Side-chain replacements in a minibinder against a bacterial SET domain protein

The surface that the binder covers is made largely of loops and a helical stretch, and mixes exposed hydrophobic side chains with polar and charged ones. It belongs to a SET domain-containing protein-lysine N-methyltransferase from Bacteria candidate phyla, and the binder is an 83-residue helical miniprotein. All structures and outcomes here are predictions, and real binding may differ.

Target sequence: MSEIFEIKESGSLGRGLFATRLIKKDELILEFTGPIISFEEALQKPLDKLSCPLQIGSREYIDIQEPGVLANHSCSPNAGVKKDHYLMAIEDILPGQEIFYDYSTTMDEDNWTLECKCGSPNCRHIIGDFRHLPLDIQKKYLDLNIVQSFIAKKLLANIAQHRI

Starting binder: GEREREAVSKLEELLDRAERMSDEEKSAAIQEIIKEFSESERIQNVIMMVKMGALGPHPEYRQSPKYLKEQVRKVREQIEAEE

Each mutant is built on and compared with the working design, the best so far, which is initially the starting binder. Replacements are always in the binder.

The first mutant is Met48→Asn/Gln71→Val. Met48, in the third helix, lies against the target's Phe39, Ala42, Leu43 and Trp112, while Gln71, in the fourth, hydrogen-bonds to target Thr113. The predicted outcome is a large loss of affinity. The binder shifts to another pose, in which Asn48 only grazes target Leu43 and Val71 grazes target Leu47. A short amide probably suits the hydrophobic patch poorly, and valine cannot make the side-chain hydrogen bond; either could be responsible.

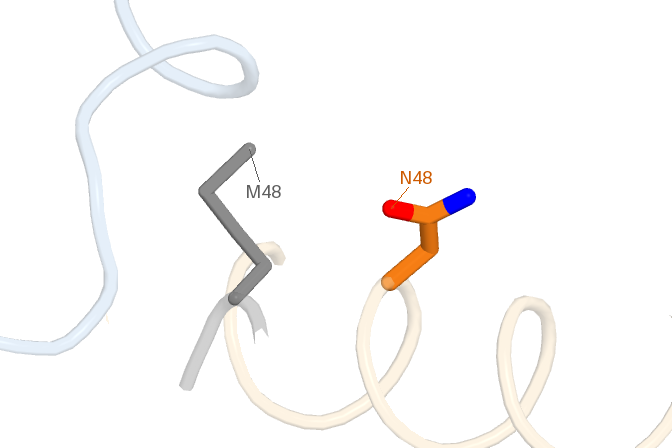
Met48→Asn with the old binder laid onto the new pose, the old side chain gray and the new orange; target residues, blue in the close-ups, are too distant to be drawn here. Throughout, dashed lines are the polar contacts of just the one model drawn; the text goes by what most predictions agree on, which may be fewer bonds.

In Ile47→Val/Gln78→Tyr, the original isoleucine of the third helix just reaches target Leu43, and the glutamine of the fourth hydrogen-bonds to target Asn111. This mutant is thought to leave the binder less able to bind. Val47 keeps the marginal contact, but Tyr78 finds no stable partner, so the missing hydrogen bond is a possible cause.

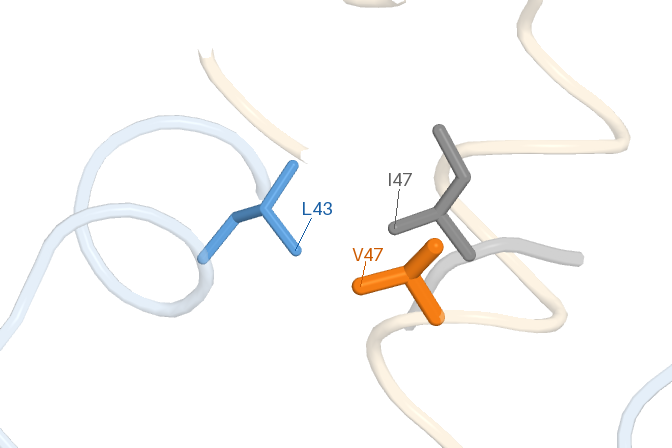
Ile47→Val beside target Leu43.

Gln63→Tyr/Gln71→Leu alters a loop residue that rests on the target's Leu114 and Glu115, bonding to the latter's backbone, together with the glutamine that bonds to target Thr113. The pair is predicted to hinder binding severely. Tyr63 packs and hydrogen-bonds along target Thr113 to Glu115, but Leu71 makes no lasting contact, and the binder's Tyr67 loses target Thr113 and Leu114. The new ring may compete with Tyr67 for this stretch.

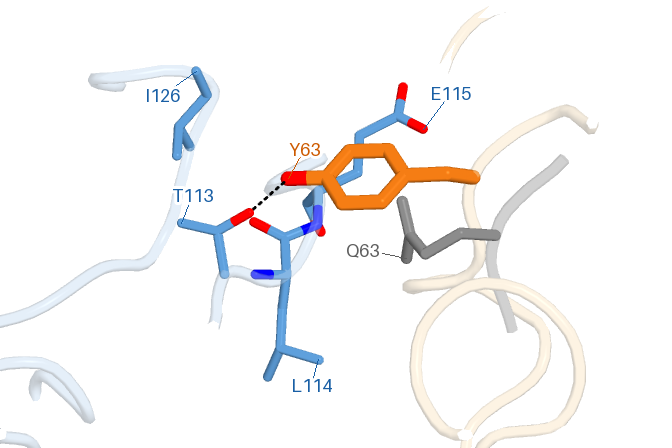
Gln63→Tyr with target Thr113, Leu114, Glu115 and Ile126.

Ile34→Pro/Gln44→Arg changes two binder residues that touch target Leu43. Ile34 is in the second helix; Gln44, in the third, also meets target Phe39 and hydrogen-bonds to target Arg59. The replacements are expected to make the binder bind much worse, and it cannot be placed reliably on the target. Proline may disrupt the helix, and the new arginine may be repelled by Arg59.

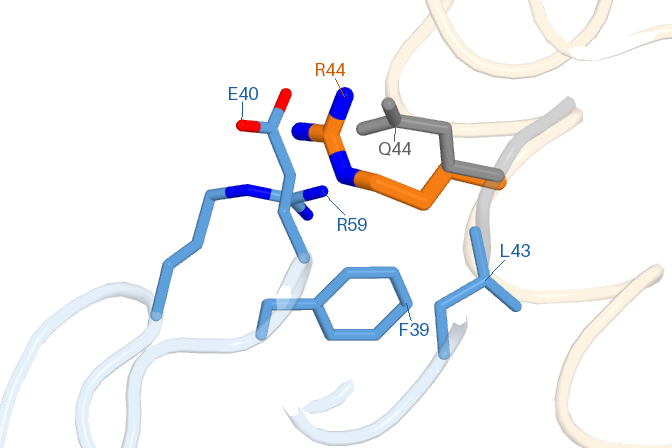
Gln44→Arg laid onto the earlier design's pose, with target Phe39, Glu40, Leu43 and Arg59.

Leu55→Glu replaces a leucine of the third helix that sits against target Leu47. Predicted recognition of the target is poorer. Glu55 hardly reaches Leu47, suggesting that a carboxylate is a weak substitute in this hydrophobic pairing. The starting binder remains the working design.

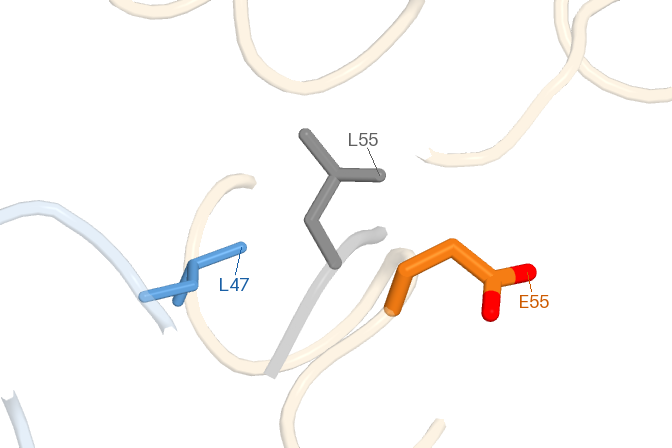
Leu55→Glu beside target Leu47.

Lys51→Leu/Met52→Tyr changes neighbors in the third helix. Lys51 hydrogen-bonds to the target backbone at Ala42, Leu43 and Lys45 and touches target Leu47, while Met52 contacts target Leu50 and Trp112. The computed result is a loss of affinity. Leu51 lies against target Leu43 and Leu50, and Tyr52 extends over target Leu50 to Pro53 and Trp112, bonding to the Ser51 backbone. The broader packing may fail to repay the loss of the lysine's hydrogen bonds.

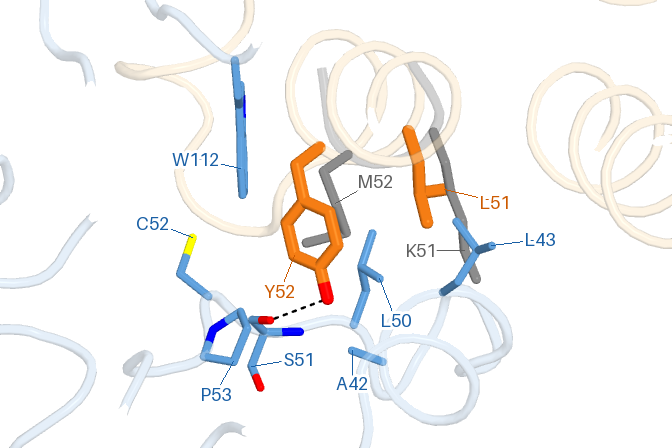
Lys51→Leu/Met52→Tyr with target Ala42, Leu43, Leu50 to Pro53 and Trp112.

Met48→Val/Pro57→Ala pairs the methionine on the target's Phe39 patch with a loop proline that rests on target Ser51. The mutant is thought to be far less able to bind. Val48 retains target Phe39, Leu43 and Trp112 but misses Ala42, and Ala57 only brushes target Leu47 and Leu50. Shorter reach at one site and a looser loop at the other are both plausible causes.

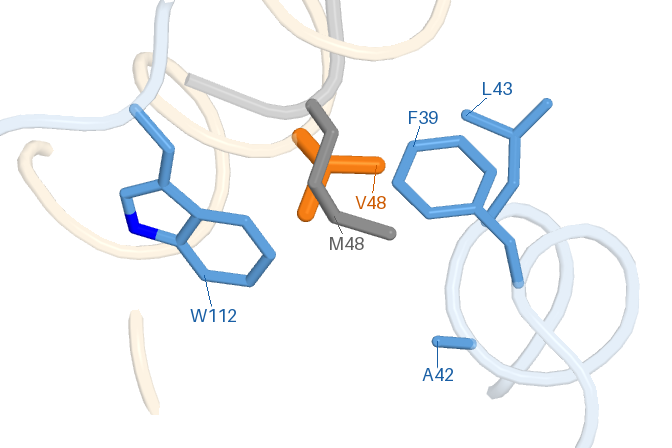
Met48→Val with target Phe39, Ala42, Leu43 and Trp112.

Asn45→Trp replaces a residue of the third helix that hydrogen-bonds to target Arg59. For this binder, the change is predicted to help binding. Trp45 lies against the target's Phe39, Glu109 and Asp110, and its broad ring probably buries enough surface to outweigh the lost bond. Elsewhere, binder Glu24 and Ser27 reach target Leu47 and binder Gln31 bonds to target Gln44, while binder Gln78 releases target Asn111. This mutant becomes the working design.

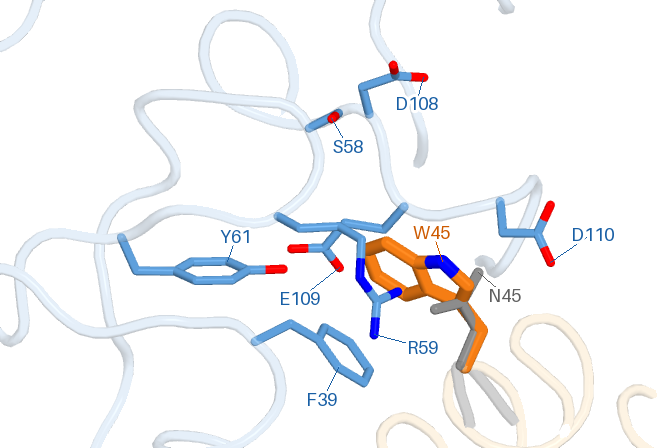
Asn45→Trp with target Phe39, Arg59, Glu109, Asp110 and nearby residues.

Met48→Leu acts on a methionine that now contacts target Phe39, Ala42 and Leu43. The replacement is expected to make the binder bind much worse. Leu48 touches the same residues, and although binder Pro57 slips off target Cys52, the contacts do not explain so large an effect. Methionine's flexible, unbranched shape may matter as well as its hydrophobicity.

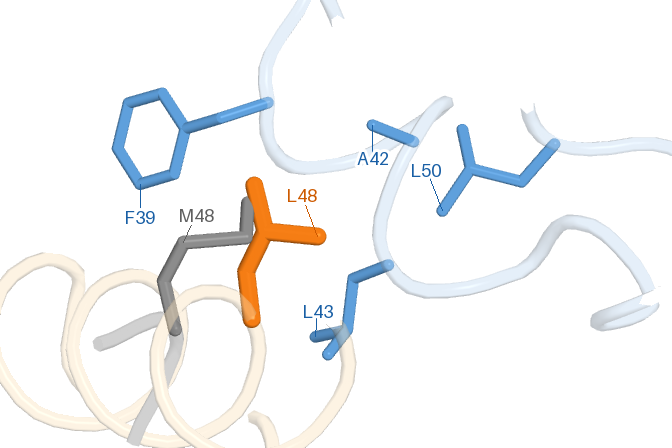
Met48→Leu with target Phe39, Ala42, Leu43 and Leu50.

Gln71→Glu puts a charge on a side chain that lies against target Trp112 and hydrogen-bonds to target Thr113. Modelled recognition of the target is far poorer. Glu71 scarcely meets Thr113, and binder Glu24, Ser27 and Gln31 lose their contacts. Like valine and leucine, glutamate lacks the amide's hydrogen-bond donor, which may explain the result; the target's nearby acidic residues could add repulsion.

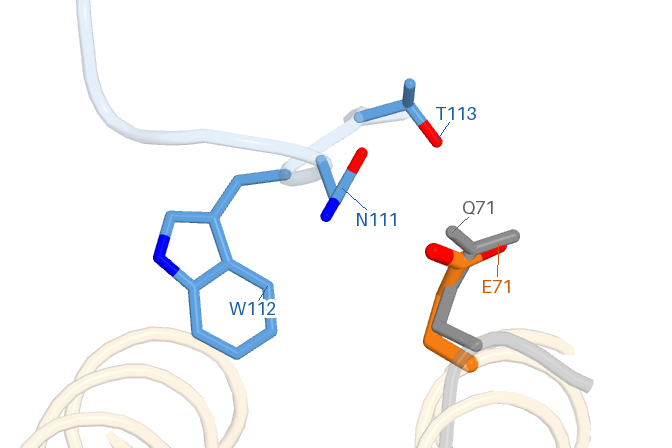
Gln71→Glu with target Asn111, Trp112 and Thr113.

In Ile34→Val/Lys51→Leu, the isoleucine rests on target Leu43, and the lysine touches target Leu50 while bonding to the backbone of target Leu43 and Lys45. The predicted outcome is a large loss of affinity. Val34 still meets Leu43 and Leu51 still meets Leu50, but the backbone bonds disappear. Their loss is again a likely contributor, though the smaller valine cannot be excluded.

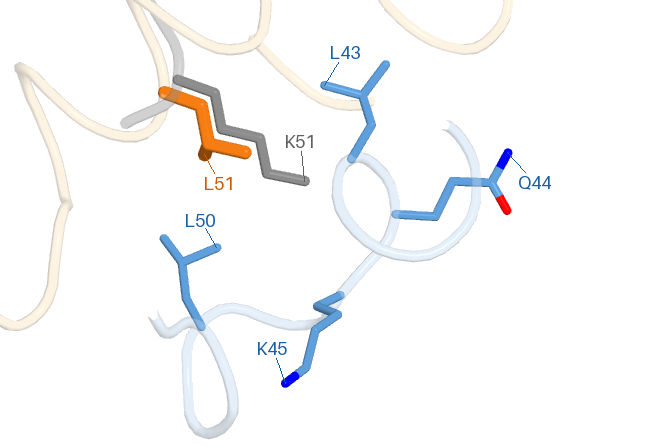
Lys51→Leu with target Leu43, Gln44, Lys45 and Leu50.

Lys51→Trp/Pro57→Gln replaces the same backbone-binding lysine along with the loop proline, which in the working design lies across target Leu50, Ser51 and Cys52. This mutant is thought to leave the binder much less able to bind, and no dependable pose emerges. Tryptophan probably cannot reproduce the lysine's bonds, and glutamine lacks proline's rigidity, but the two effects cannot be separated.

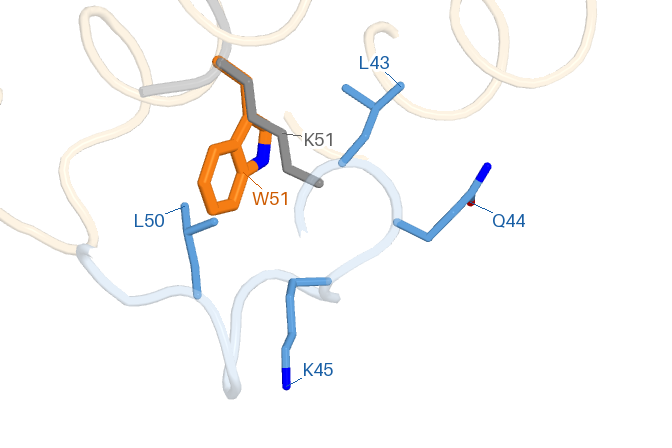
Lys51→Trp laid onto the earlier design's pose, with target Leu43, Gln44, Lys45 and Leu50.

Pro57→Glu changes only the proline that covers target Leu50 to Cys52. It is predicted to hinder binding severely, and the binder's placement becomes uncertain. Taken with the alanine and glutamine mutants, this suggests that the proline ring shapes the loop as well as supplying a compact nonpolar surface.

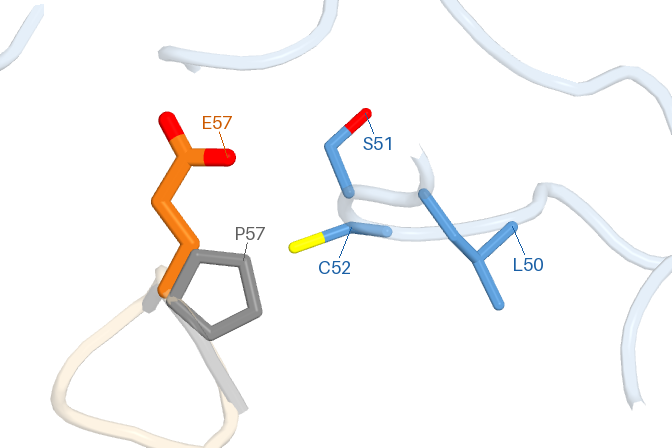
Pro57→Glu with target Leu50, Ser51 and Cys52.

Ile34→Thr/Arg62→Phe combines the isoleucine on target Leu43 with a loop arginine whose backbone hydrogen-bonds to target Lys117. The pair is expected to make the binder bind far worse, with no trustworthy pose. Threonine offers Leu43 less hydrophobic surface. Phenylalanine could in principle keep a backbone bond, so the contacts leave its role unexplained.

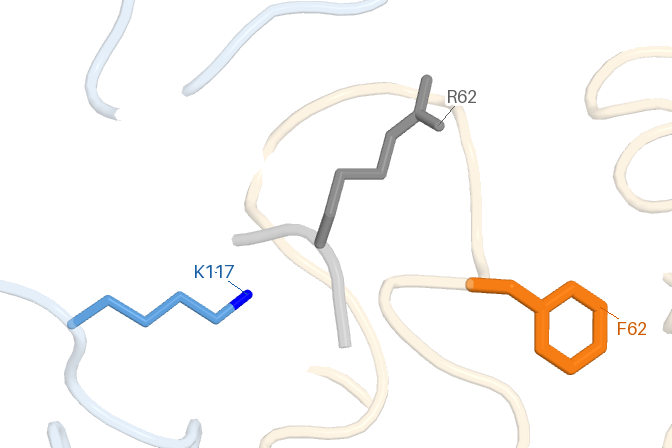
Arg62→Phe laid onto the earlier design's pose, with target Lys117.

Met48→Tyr/Tyr67→Ile replaces the methionine on target Phe39, Ala42 and Leu43, and a tyrosine of the fourth helix that lies along target Thr113 to Glu115 and hydrogen-bonds to Thr113. Predicted recognition of the target is poorer. Tyr48 keeps the methionine's partners, whereas Ile67 makes no persistent contact, and binder Arg62 and Gln63 lose their hydrogen bonds to the target. Tyr67 may therefore steady this end of the interface, although its replacement is not tested alone.

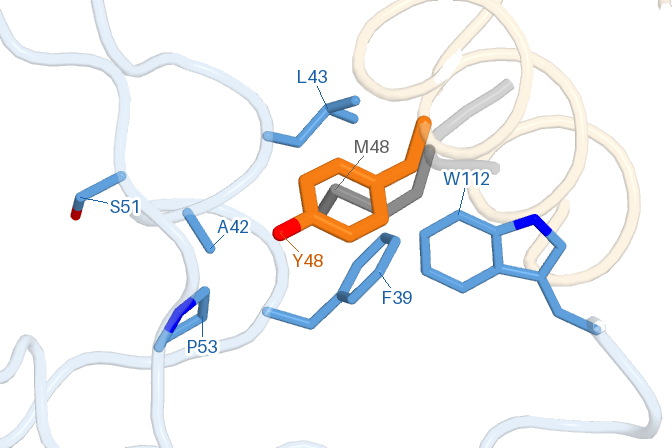
Met48→Tyr with target Phe39, Ala42, Leu43, Ser51, Pro53 and Trp112.

Glu60→Leu alters a loop residue that touches target Leu13 and Ile127 and hydrogen-bonds to the backbone of target Lys117. The computed result is a loss of affinity. Leu60 packs against target Tyr103 and Ile127 but cannot form that bond. The position may need a polar group able to engage the target's backbone.

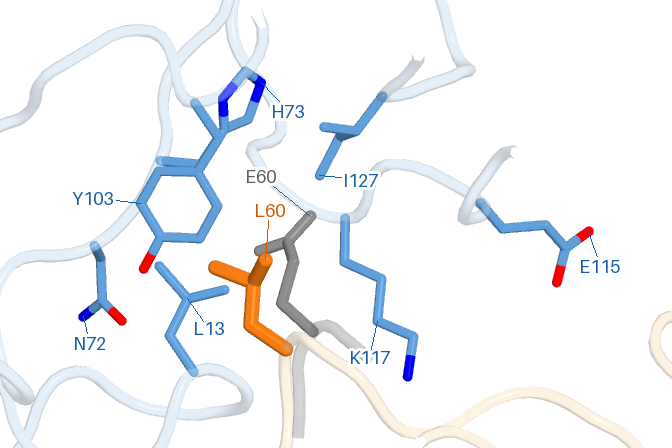
Glu60→Leu with target Leu13, Tyr103, Lys117, Ile127 and nearby residues.

Glu60→Gln/Gln63→Ser changes that same glutamate and the glutamine that rests on target Leu114 and Glu115, bonding to the Glu115 backbone. The mutant is thought to leave the binder better able to bind. Gln60 hydrogen-bonds to the backbone of target Val69, Ser63 preserves the Glu115 bond, and binder Trp45 and Val46 gain contact with target Asn111. A neutral amide and a smaller neighbor may let the loop settle more favorably, but neither can be credited alone. Both join Trp45 in the working design.

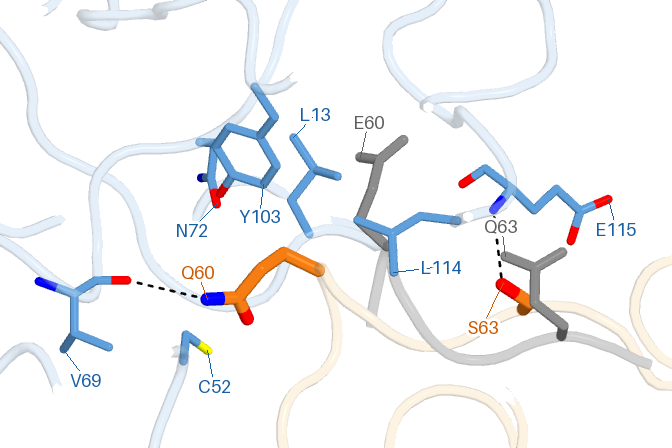
Glu60→Gln/Gln63→Ser with target Val69, Leu114, Glu115 and nearby residues.

Glu41→Phe replaces a glutamate of the third helix that forms a salt bridge with target Arg59. For this binder, the change is predicted to be roughly binding-neutral. Phe41 lies against Arg59, and contact between the ring and the arginine may make up for the lost charge pair. The replacement is not carried forward.

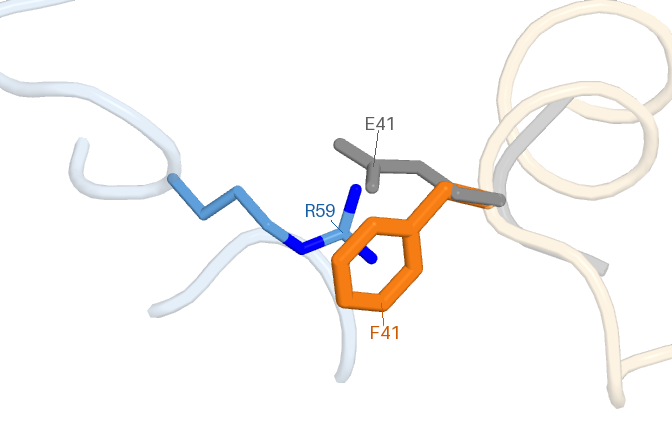
Glu41→Phe beside target Arg59.

The best design overall is Asn45→Trp/Glu60→Gln/Gln63→Ser. It has a confidently modelled interface and is predicted to bind far better than the starting binder.

Final binder: GEREREAVSKLEELLDRAERMSDEEKSAAIQEIIKEFSESERIQWVIMMVKMGALGPHPQYRSSPKYLKEQVRKVREQIEAEE

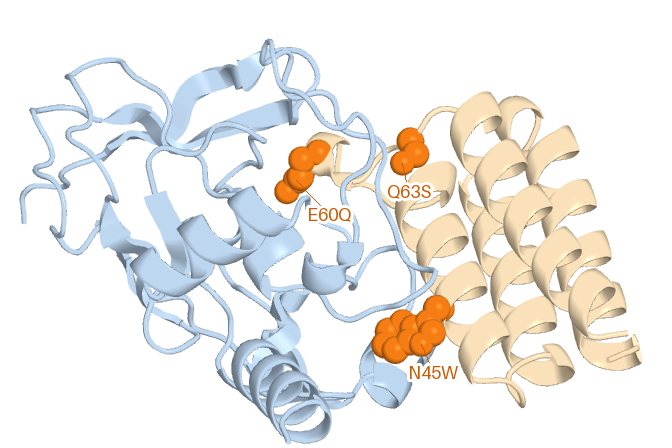
The whole final complex, with the target pale blue, the binder pale orange and the side chains that differ from the start as orange spheres.

The predictions favor a binder whose third helix covers the target's hydrophobic surface around Phe39, Leu43, Leu47, Leu50 and Trp112. On the binder, this means tryptophan at 45, which finally spans target Phe39 and Glu109 to Trp112, methionine at 48, where even leucine fares badly, and leucine rather than glutamate at 55. Binder Ile34 and Met52 add packing, Gln44 bonds to target Arg59, and Lys51 to the target backbone. These four appear worth keeping, though they are only ever replaced in pairs of changes. Position 41 accepts either glutamate or phenylalanine against target Arg59.

In the binder's loop and fourth helix, the predictions favor proline at 57, glutamine at 60 together with serine at 63, and tyrosine at 67 along target Thr113 to Glu115. Pro57 and Gln71 are not among the final design's steady contacts, yet every earlier mutant that replaces either is predicted to bind much worse. The changes to avoid are glutamate at 55, 57 or 71, leucine at 48 or 60, and probably any that give up the hydrogen bonds of Lys51 or Tyr67 for nonpolar bulk.